# Mutating a nanobody against a DUF3343 protein

The target is a DUF3343 domain-containing protein from an Oscillospiraceae bacterium.

Target sequence: MDFAIIAFSSSTAANRLKKLALERNFYGVTIQQTPRALSQNGCSYSIRCPISTLTGLLGLADSYGVTHGYVYRESVDAAGRTFYQRMS

Starting nanobody, numbered sequentially along the chain: QVQLVETGGGLVQAGGSLRLSCAASGRYFFLYAIAWFRQAPGTEREFVALINFLGKTNYADSVKGRFVISRDNDKNMAYLQMNSLKSEDTAIYYCGARRGFPNRNPNEESAMDYWGQGTQVTVSS

This is the structural model for those sequences.
């Protein structure tokens, strides 16, 4: 299963979106420090979610005016290493 | 909430090429699967090609090896490169967009949430 990483410049925005998601029974949504490979954009906080929930989660962000940074796909290569591809 | 506009249609001789463009307006284009369908007079709209939001492509058998679908999420664009055109490719070409992660067959006309107005492609012999 692949995941999505939604970057945020502040924990306040990330926490708000996570709260909205929990209220609507989204599962598998966690807040974490932005992976070091992605931190070059100044976004220290991220939401990690299953790729299947990404559309709904970004719909919530849009509906409630929650600002976020870039969105990435998190994948694992054949050698078992995690890598990221910017989607937005 | 997504508006789609097709461009690039026109008249071309058999064996020639055209590139269709589908410009999208609206948010989160990168979450959509984009498909091309076509319809000739007196026929049903038929599937041509699809590119999902992860970049995986699928083609109708009649166009495999001749048509290439692609997308540019930075520009909110999808493209259909049509090569080795035949008279039977004459049709109105429509781009469609489907939101979400599909558990349904995305190649069906009924699977699309939004449609453009279409662009005419005419292949003369």
């Amino acid at each position: 299963m692949d995941f999505a990483i939604i970057a945020f410049s502040s924990s306040t925005a990330a926490n708000r979106l996570k709260k909205l998601a929990l209220e609507r029974n989204f599962y598998g949504v966690t807040i974490q420090q932005t992976p070091r490979a992605l931190s070059q954009n100044g976004c220290s906080y991220s939401i990690r979610c299953p790729i299947s929930t990404l559309t709904g989660l970004l719909g919530l962000a849009d509906s409630y005016g929650v600002t976020h940074g870039y969105v990435y796909r998190e994948s694992v290569d054949a050698a078992g290493r995690t890598f990221y591809q910017r989607m937005s | 909430q997504v508006q789609l506009v097709e461009t690039g249609g026109g008249l071309v001789q058999a064996g020639g090429s055209l590139r269709l463009s589908c410009a999208a307006s609206g948010r989160y284009f990168f979450l959509y699967a984009i498909a091309w369908f076509r319809q000739a007079p007196g026929t049903e709209r038929e599937f041509v090609a699809l590119i999902n939001f992860l970049g995986k492509t699928n083609y109708a058998d009649s166009v495999k090896g001749r048509f290439v679908i692609s997308r540019d999420n930075d520009k909110n664009m999808a493209y259909l490169q049509m090569n080795s055109l035949k008279s039977e490719d004459t049709a109105i070409y429509y781009c469609g967009a489907r939101r979400g992660f599909p558990n349904r067959n995305p190649n069906e006309e009924s699977a699309m949430d939004y449609w453009g107005q279409g662009t005419q492609v005419t292949v003369s012999s």

Every structure and binding outcome described here is computed, not measured.

## Trial 1

The binder receives glutamine in place of Leu31 in CDR1, and its predicted affinity falls. Leucine rests against the target's helical residues Leu54, Thr55 and Leu58, whereas the variant cannot be placed reliably. A polar amide probably suits this largely nonpolar patch poorly, and the starting design remains the parent sequence.

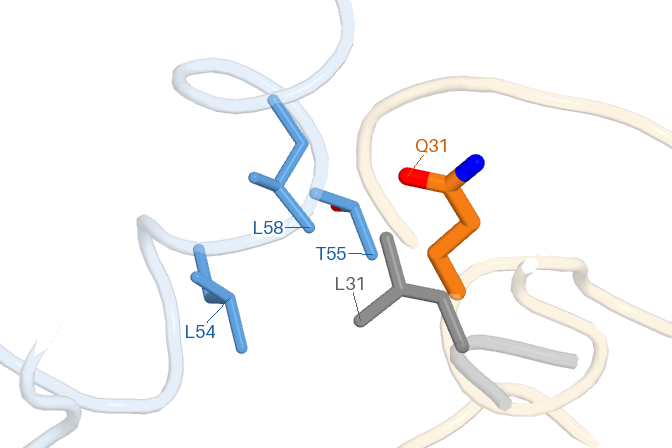
Glutamine (orange) in place of Leu31 (gray), with target Leu54, Thr55 and Leu58 (blue). Dashes in these pictures mark polar contacts in a single prediction; the text follows the consensus of the predictions, so the two can differ.

## Trial 2

With glutamine in place of Phe30 in CDR1 and proline in place of Leu54 in CDR2, the binder is expected to bind less tightly. Phe30 lies against target Leu58, Val71, Met87 and Ser88, and the binder's Leu54 meets target Arg73. The variant's contacts are uncertain, but lost aromatic packing or proline's backbone constraint could be responsible.

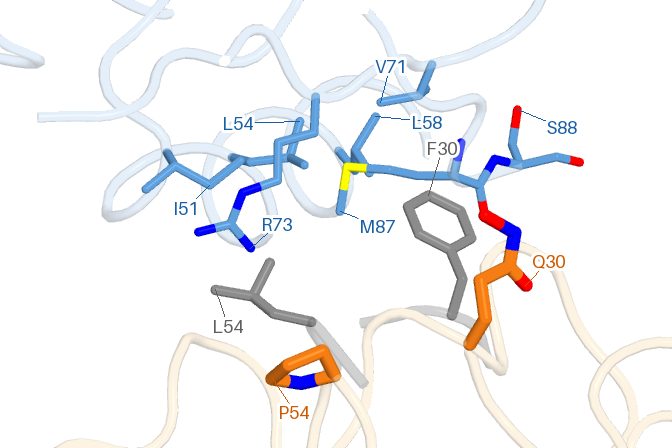
Glutamine in place of Phe30 and proline in place of Leu54, with target Leu58, Val71, Arg73 and Met87.

## Trial 3

The variant with valine in place of Leu31 is predicted to keep roughly the affinity of the parent sequence. Valine retains the contact with target Thr55 but loses those with Leu54 and Leu58. Compared with glutamine, this suggests that nonpolar character matters more here than reach. Leu31 is kept.

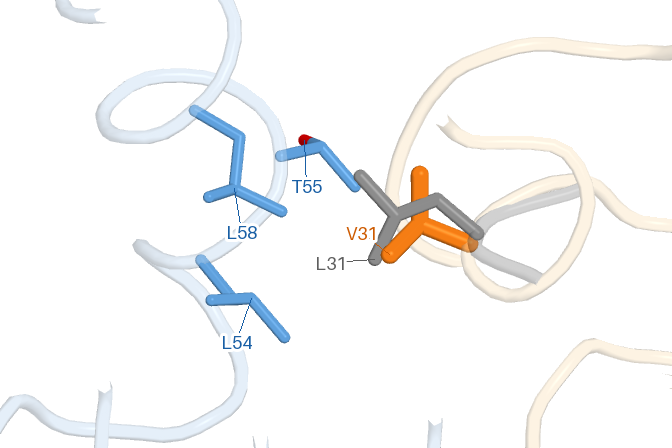
Valine in place of Leu31, with target Leu54, Thr55 and Leu58.

## Trial 4

Histidine in place of Phe30, leucine in place of Phe53 and threonine in place of Leu54 give a computed loss in affinity. In the parent sequence, both phenylalanines touch target Met87, and the binder's Leu54 touches target Arg73. No dependable binding arrangement emerges. The reduced hydrophobic surface across CDR1 and CDR2 may explain the loss.

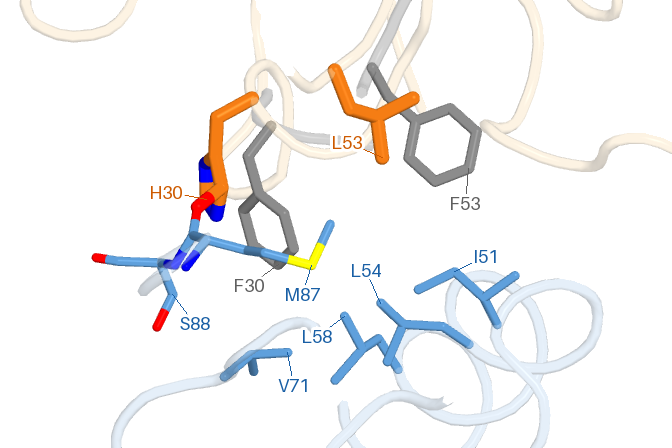
Histidine in place of Phe30 and leucine in place of Phe53, with target Leu58, Val71 and Met87.

## Trial 5

Next come leucine in place of Tyr28, histidine in place of Leu31 and threonine in place of Gly100; relative to the parent sequence, predicted binding deteriorates. Tyr28 in CDR1 contacts target Leu58, Asp62 and His68, hydrogen bonding to the last, while Gly100 in CDR3 grazes target Thr55. The variant has no reliable placement. Polarity at position 31 may again be unfavorable, but its effect is not isolated.

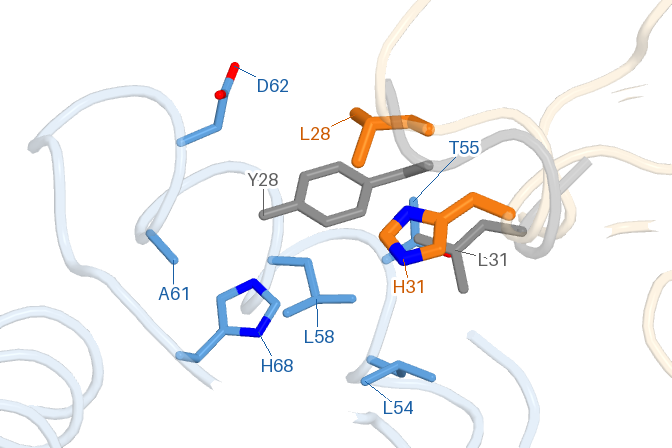
Histidine in place of Leu31 and leucine in place of Tyr28, overlaid on the earlier pose, with target Thr55, Leu58, Asp62 and His68.

## Trial 6

Bearing phenylalanine in place of Leu31 and tyrosine in place of Phe101, the binder is predicted to bind less strongly. Phe101 in CDR3 originally rests on target Ser52, and neither replacement can be located with confidence. A ring may be too bulky where Leu31 meets the target helix, although the added hydroxyl at position 101 could also contribute.

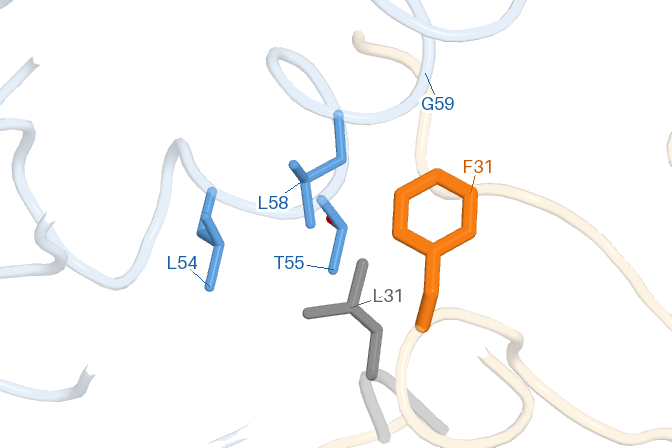
Phenylalanine in place of Leu31, with target Leu54, Thr55, Leu58 and Gly59.

## Trial 7

The binder takes serine in place of Tyr28 and phenylalanine in place of Arg99, and its modelled affinity falls. Arg99 in CDR3 lies against target Thr55 in the parent sequence; the new interface is unresolved. Serine may be too short to replace tyrosine's packing, and a rigid ring may substitute poorly for flexible arginine.

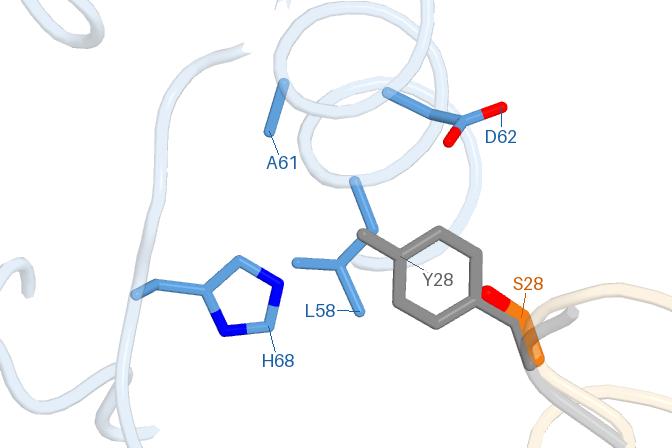
Serine in place of Tyr28, overlaid on the earlier pose, with target Leu58, Asp62 and His68.

## Trial 8

Following the introduction of tyrosine in place of Met112 in CDR3, the binder is expected to bind more tightly. Neither residue makes a persistent contact with the target, so the contacts do not explain the gain. This variant becomes the parent sequence.

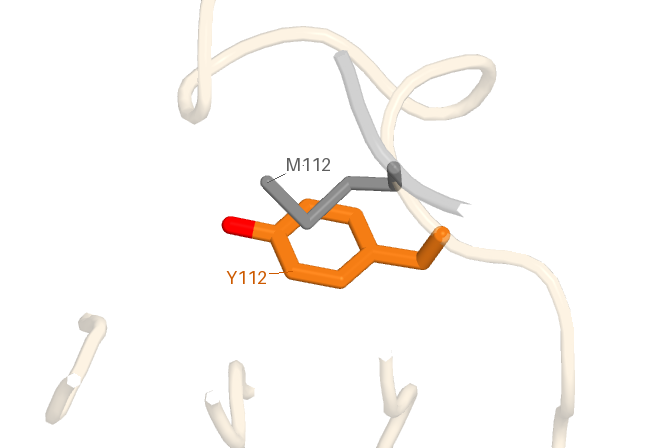
Tyrosine in place of Met112, with no target residue near enough to draw.

## Trial 9

The variant with isoleucine in place of Tyr28, leucine in place of Arg99 and tyrosine in place of Gly100 is predicted to lose a great deal of affinity. In the parent sequence, Arg99 and Gly100 only brush the target helix around Thr55. The variant's position is uncertain, but isoleucine cannot supply tyrosine's side-chain hydrogen bonding, and a ring replacing glycine could crowd the helix or distort CDR3.

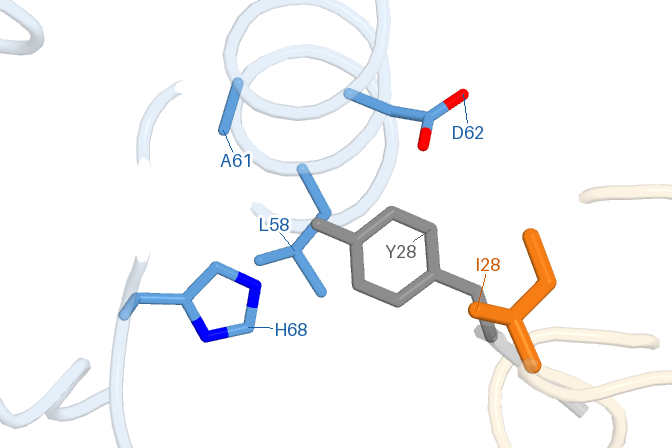
Isoleucine in place of Tyr28, with target Leu58, Asp62 and His68.

## Trial 10

Isoleucine in place of Arg27 in CDR1 gives a large computed loss in affinity. Arginine forms a salt bridge with target Asp62, which uncharged isoleucine cannot do, and no convincing complex is found. Because this mutation stands alone, it suggests that the charge pair is an important anchor.

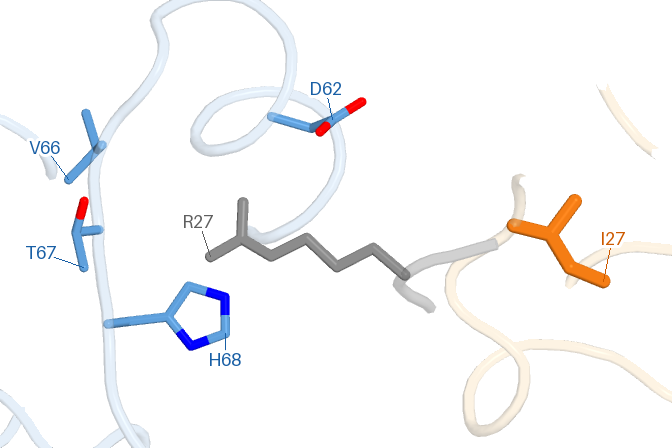
Isoleucine in place of Arg27, overlaid on the earlier pose, with target Asp62, Val66, Thr67 and His68.

## Trial 11

This trial puts tryptophan in place of Phe53, glycine in place of Arg99 and threonine in place of Asn107; predicted binding deteriorates sharply. Beforehand, Phe53 rests on target Met87, Arg99 skims the helix, and Asn107 in CDR3 has no lasting target contact. The new contacts cannot be assigned. Excess bulk at position 53 and a looser CDR3 are both plausible causes.

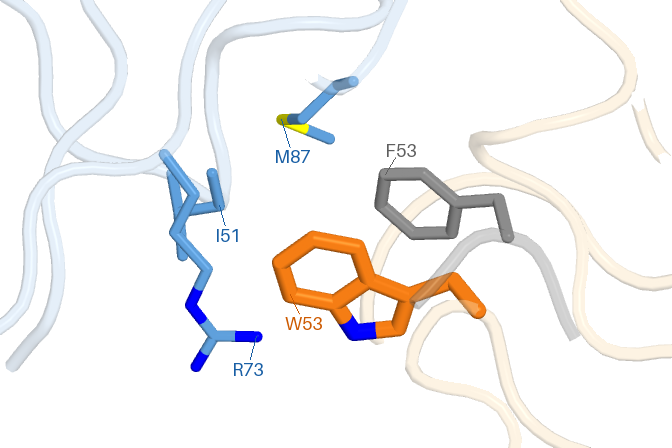
Tryptophan in place of Phe53, with target Ile51, Arg73 and Met87.

## Trial 12

Bearing tryptophan in place of Tyr28, the binder is predicted to bind less strongly. Tyrosine fits against target Leu58, Asp62 and His68, while the tryptophan variant finds no dependable fit. Aromatic character alone is apparently insufficient, and the larger ring may be hard to accommodate.

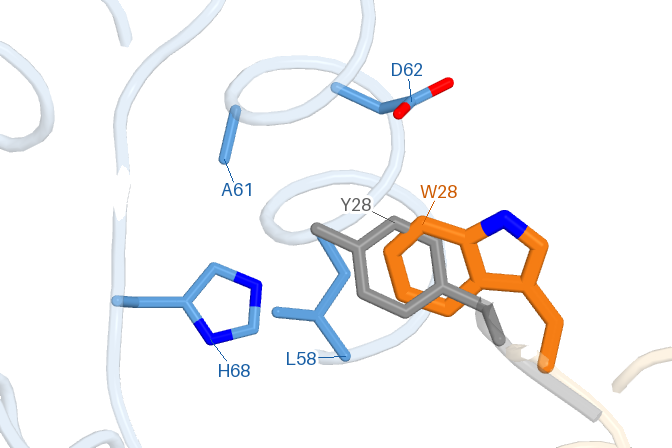
Tryptophan in place of Tyr28, with target Leu58, Asp62 and His68.

## Trial 13

The binder receives glutamine in place of Tyr28 and leucine in place of Phe101, and its predicted affinity rises greatly. Gln28 gives up tyrosine's contacts with target Asp62 and His68, but still lies against Leu58 and now hydrogen bonds to its backbone. Phe101 only grazes target Ile51 and Ser52 in the parent sequence, and Leu101 makes no consistent contact.

The flexible amide's new hydrogen bond is a plausible source of the gain, though neither mutation is tested alone. Both are carried forward.

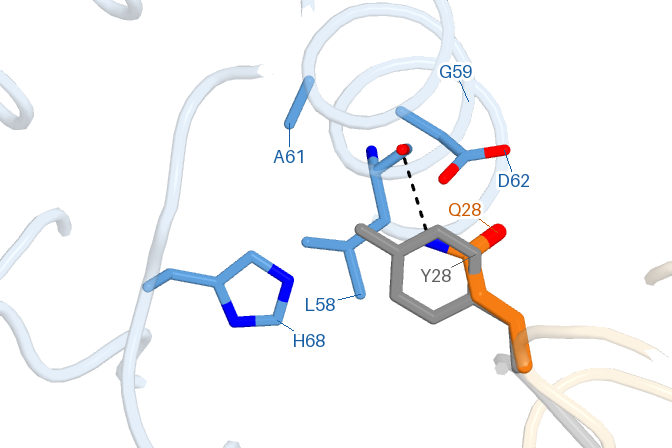
Glutamine in place of Tyr28, with target Leu58, Gly59, Asp62 and His68.

## Trial 14

With aspartate in place of Pro102 and leucine in place of Pro106, the binder is expected to bind about as tightly as the parent sequence. Neither CDR3 position engages the target steadily before or after, which may explain the tolerance. The parent sequence is unchanged.

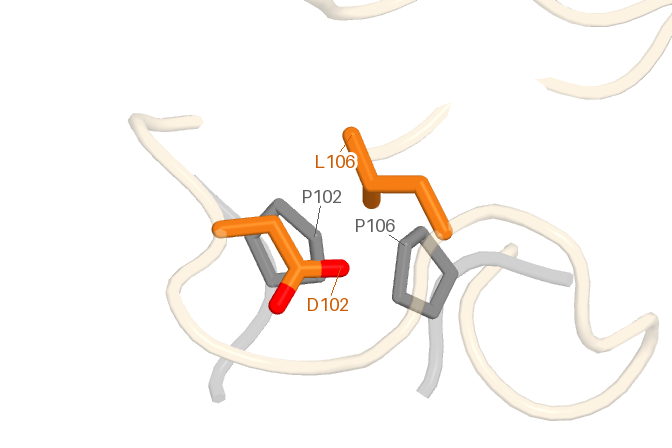
Aspartate in place of Pro102 and leucine in place of Pro106, with no target residue near enough to draw.

## Trial 15

The variant with asparagine in place of Gln28 and tyrosine in place of Leu31 is predicted to lose much of its affinity. Both original residues touch target Leu58, and the variant cannot be positioned reliably. Asparagine, one methylene shorter, may miss the backbone hydrogen bond, while tyrosine may crowd the helix.

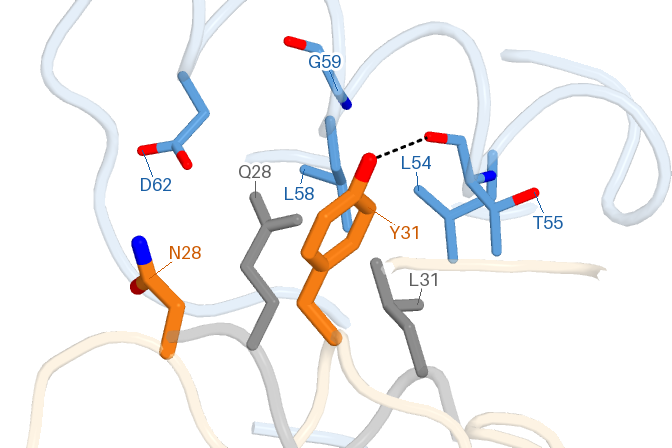
Tyrosine in place of Leu31 and asparagine in place of Gln28, with target Leu54, Thr55, Leu58 and Asp62.

## Trial 16

Methionine in place of Ile34, isoleucine in place of Phe53 and leucine in place of Pro106 give a computed gain in affinity. Ile53 touches target Thr55 and Met87 more lightly than phenylalanine does, and positions 34 in CDR1 and 106 in CDR3 remain without stable target contacts. Elsewhere, Gln28 gains packing against target Asp62, perhaps because the binder settles differently. No single mutation can be credited, and all three enter the parent sequence.

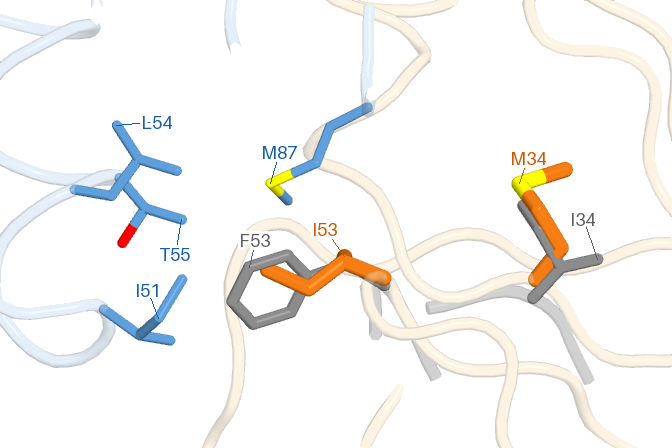
Isoleucine in place of Phe53 and methionine in place of Ile34, with target Ile51, Leu54, Thr55 and Met87.

## Trial 17

This trial puts tryptophan in place of Ile53 and asparagine in place of both Arg99 and Gly100; predicted binding deteriorates severely. In the parent sequence, Arg99 hydrogen bonds to the backbone of target Thr55, which Ile53 and Gly100 only brush. The variant's interface is uncertain. Asparagine may be too short to keep that bond, or the added bulk at positions 53 and 100 may interfere.

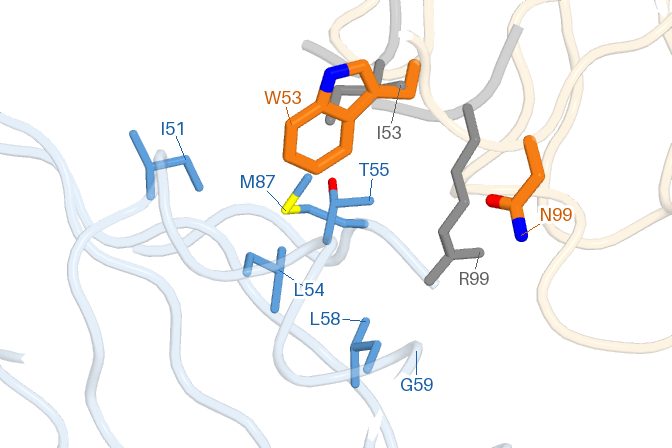
Tryptophan in place of Ile53 and asparagine in place of Arg99, with target Thr55, Leu58 and Met87.

## The resulting design

The best design comes from trial 16 and is predicted to bind far better than the start, with a confidently modelled interface. It carries Gln28, Met34, Ile53, Leu101, Leu106 and Tyr112.

Final sequence: QVQLVETGGGLVQAGGSLRLSCAASGRQFFLYAMAWFRQAPGTEREFVALINILGKTNYADSVKGRFVISRDNDKNMAYLQMNSLKSEDTAIYYCGARRGLPNRNLNEESAYDYWGQGTQVTVSS

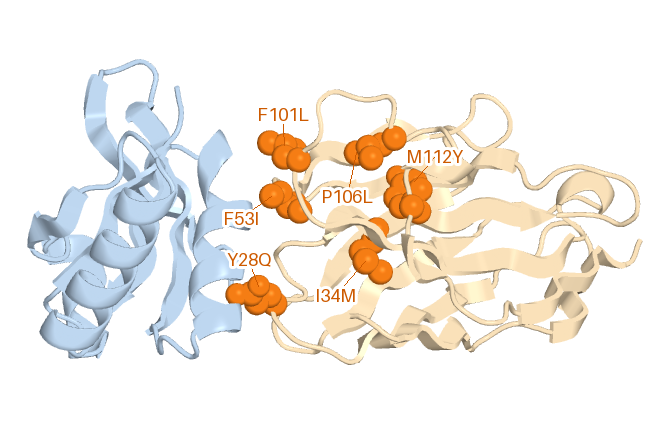
The final complex, with the target pale blue, the binder pale orange and side chains that differ from the start as orange spheres.

## What this target wants from a binder

The predictions favor an interface centered on CDR1. Arg27 supplies a positive charge for target Asp62, and Gln28 offers an amide long enough to reach the backbone of target Leu58. Aromatic Phe30 covers target Leu58, Val71, Met87 and Ser88, although it is never mutated alone. Position 31 suits an aliphatic side chain, either leucine or valine.

Around this center, the binder's Leu54 and Leu101 both meet target Ile51 in the final model, and the long Arg99 hydrogen bonds to the backbone of target Thr55. In the framework, Asn73 hydrogen bonds to the backbone of target Met87, and Asp74 pairs with target Arg86.

The predictions disfavor isoleucine at binder position 27, tryptophan at 28 and glutamine at 31. Less certainly, because the evidence comes from combined mutations, they favor keeping Phe30, Arg99 and Gly100 and avoiding rings at 31 and tryptophan at 53.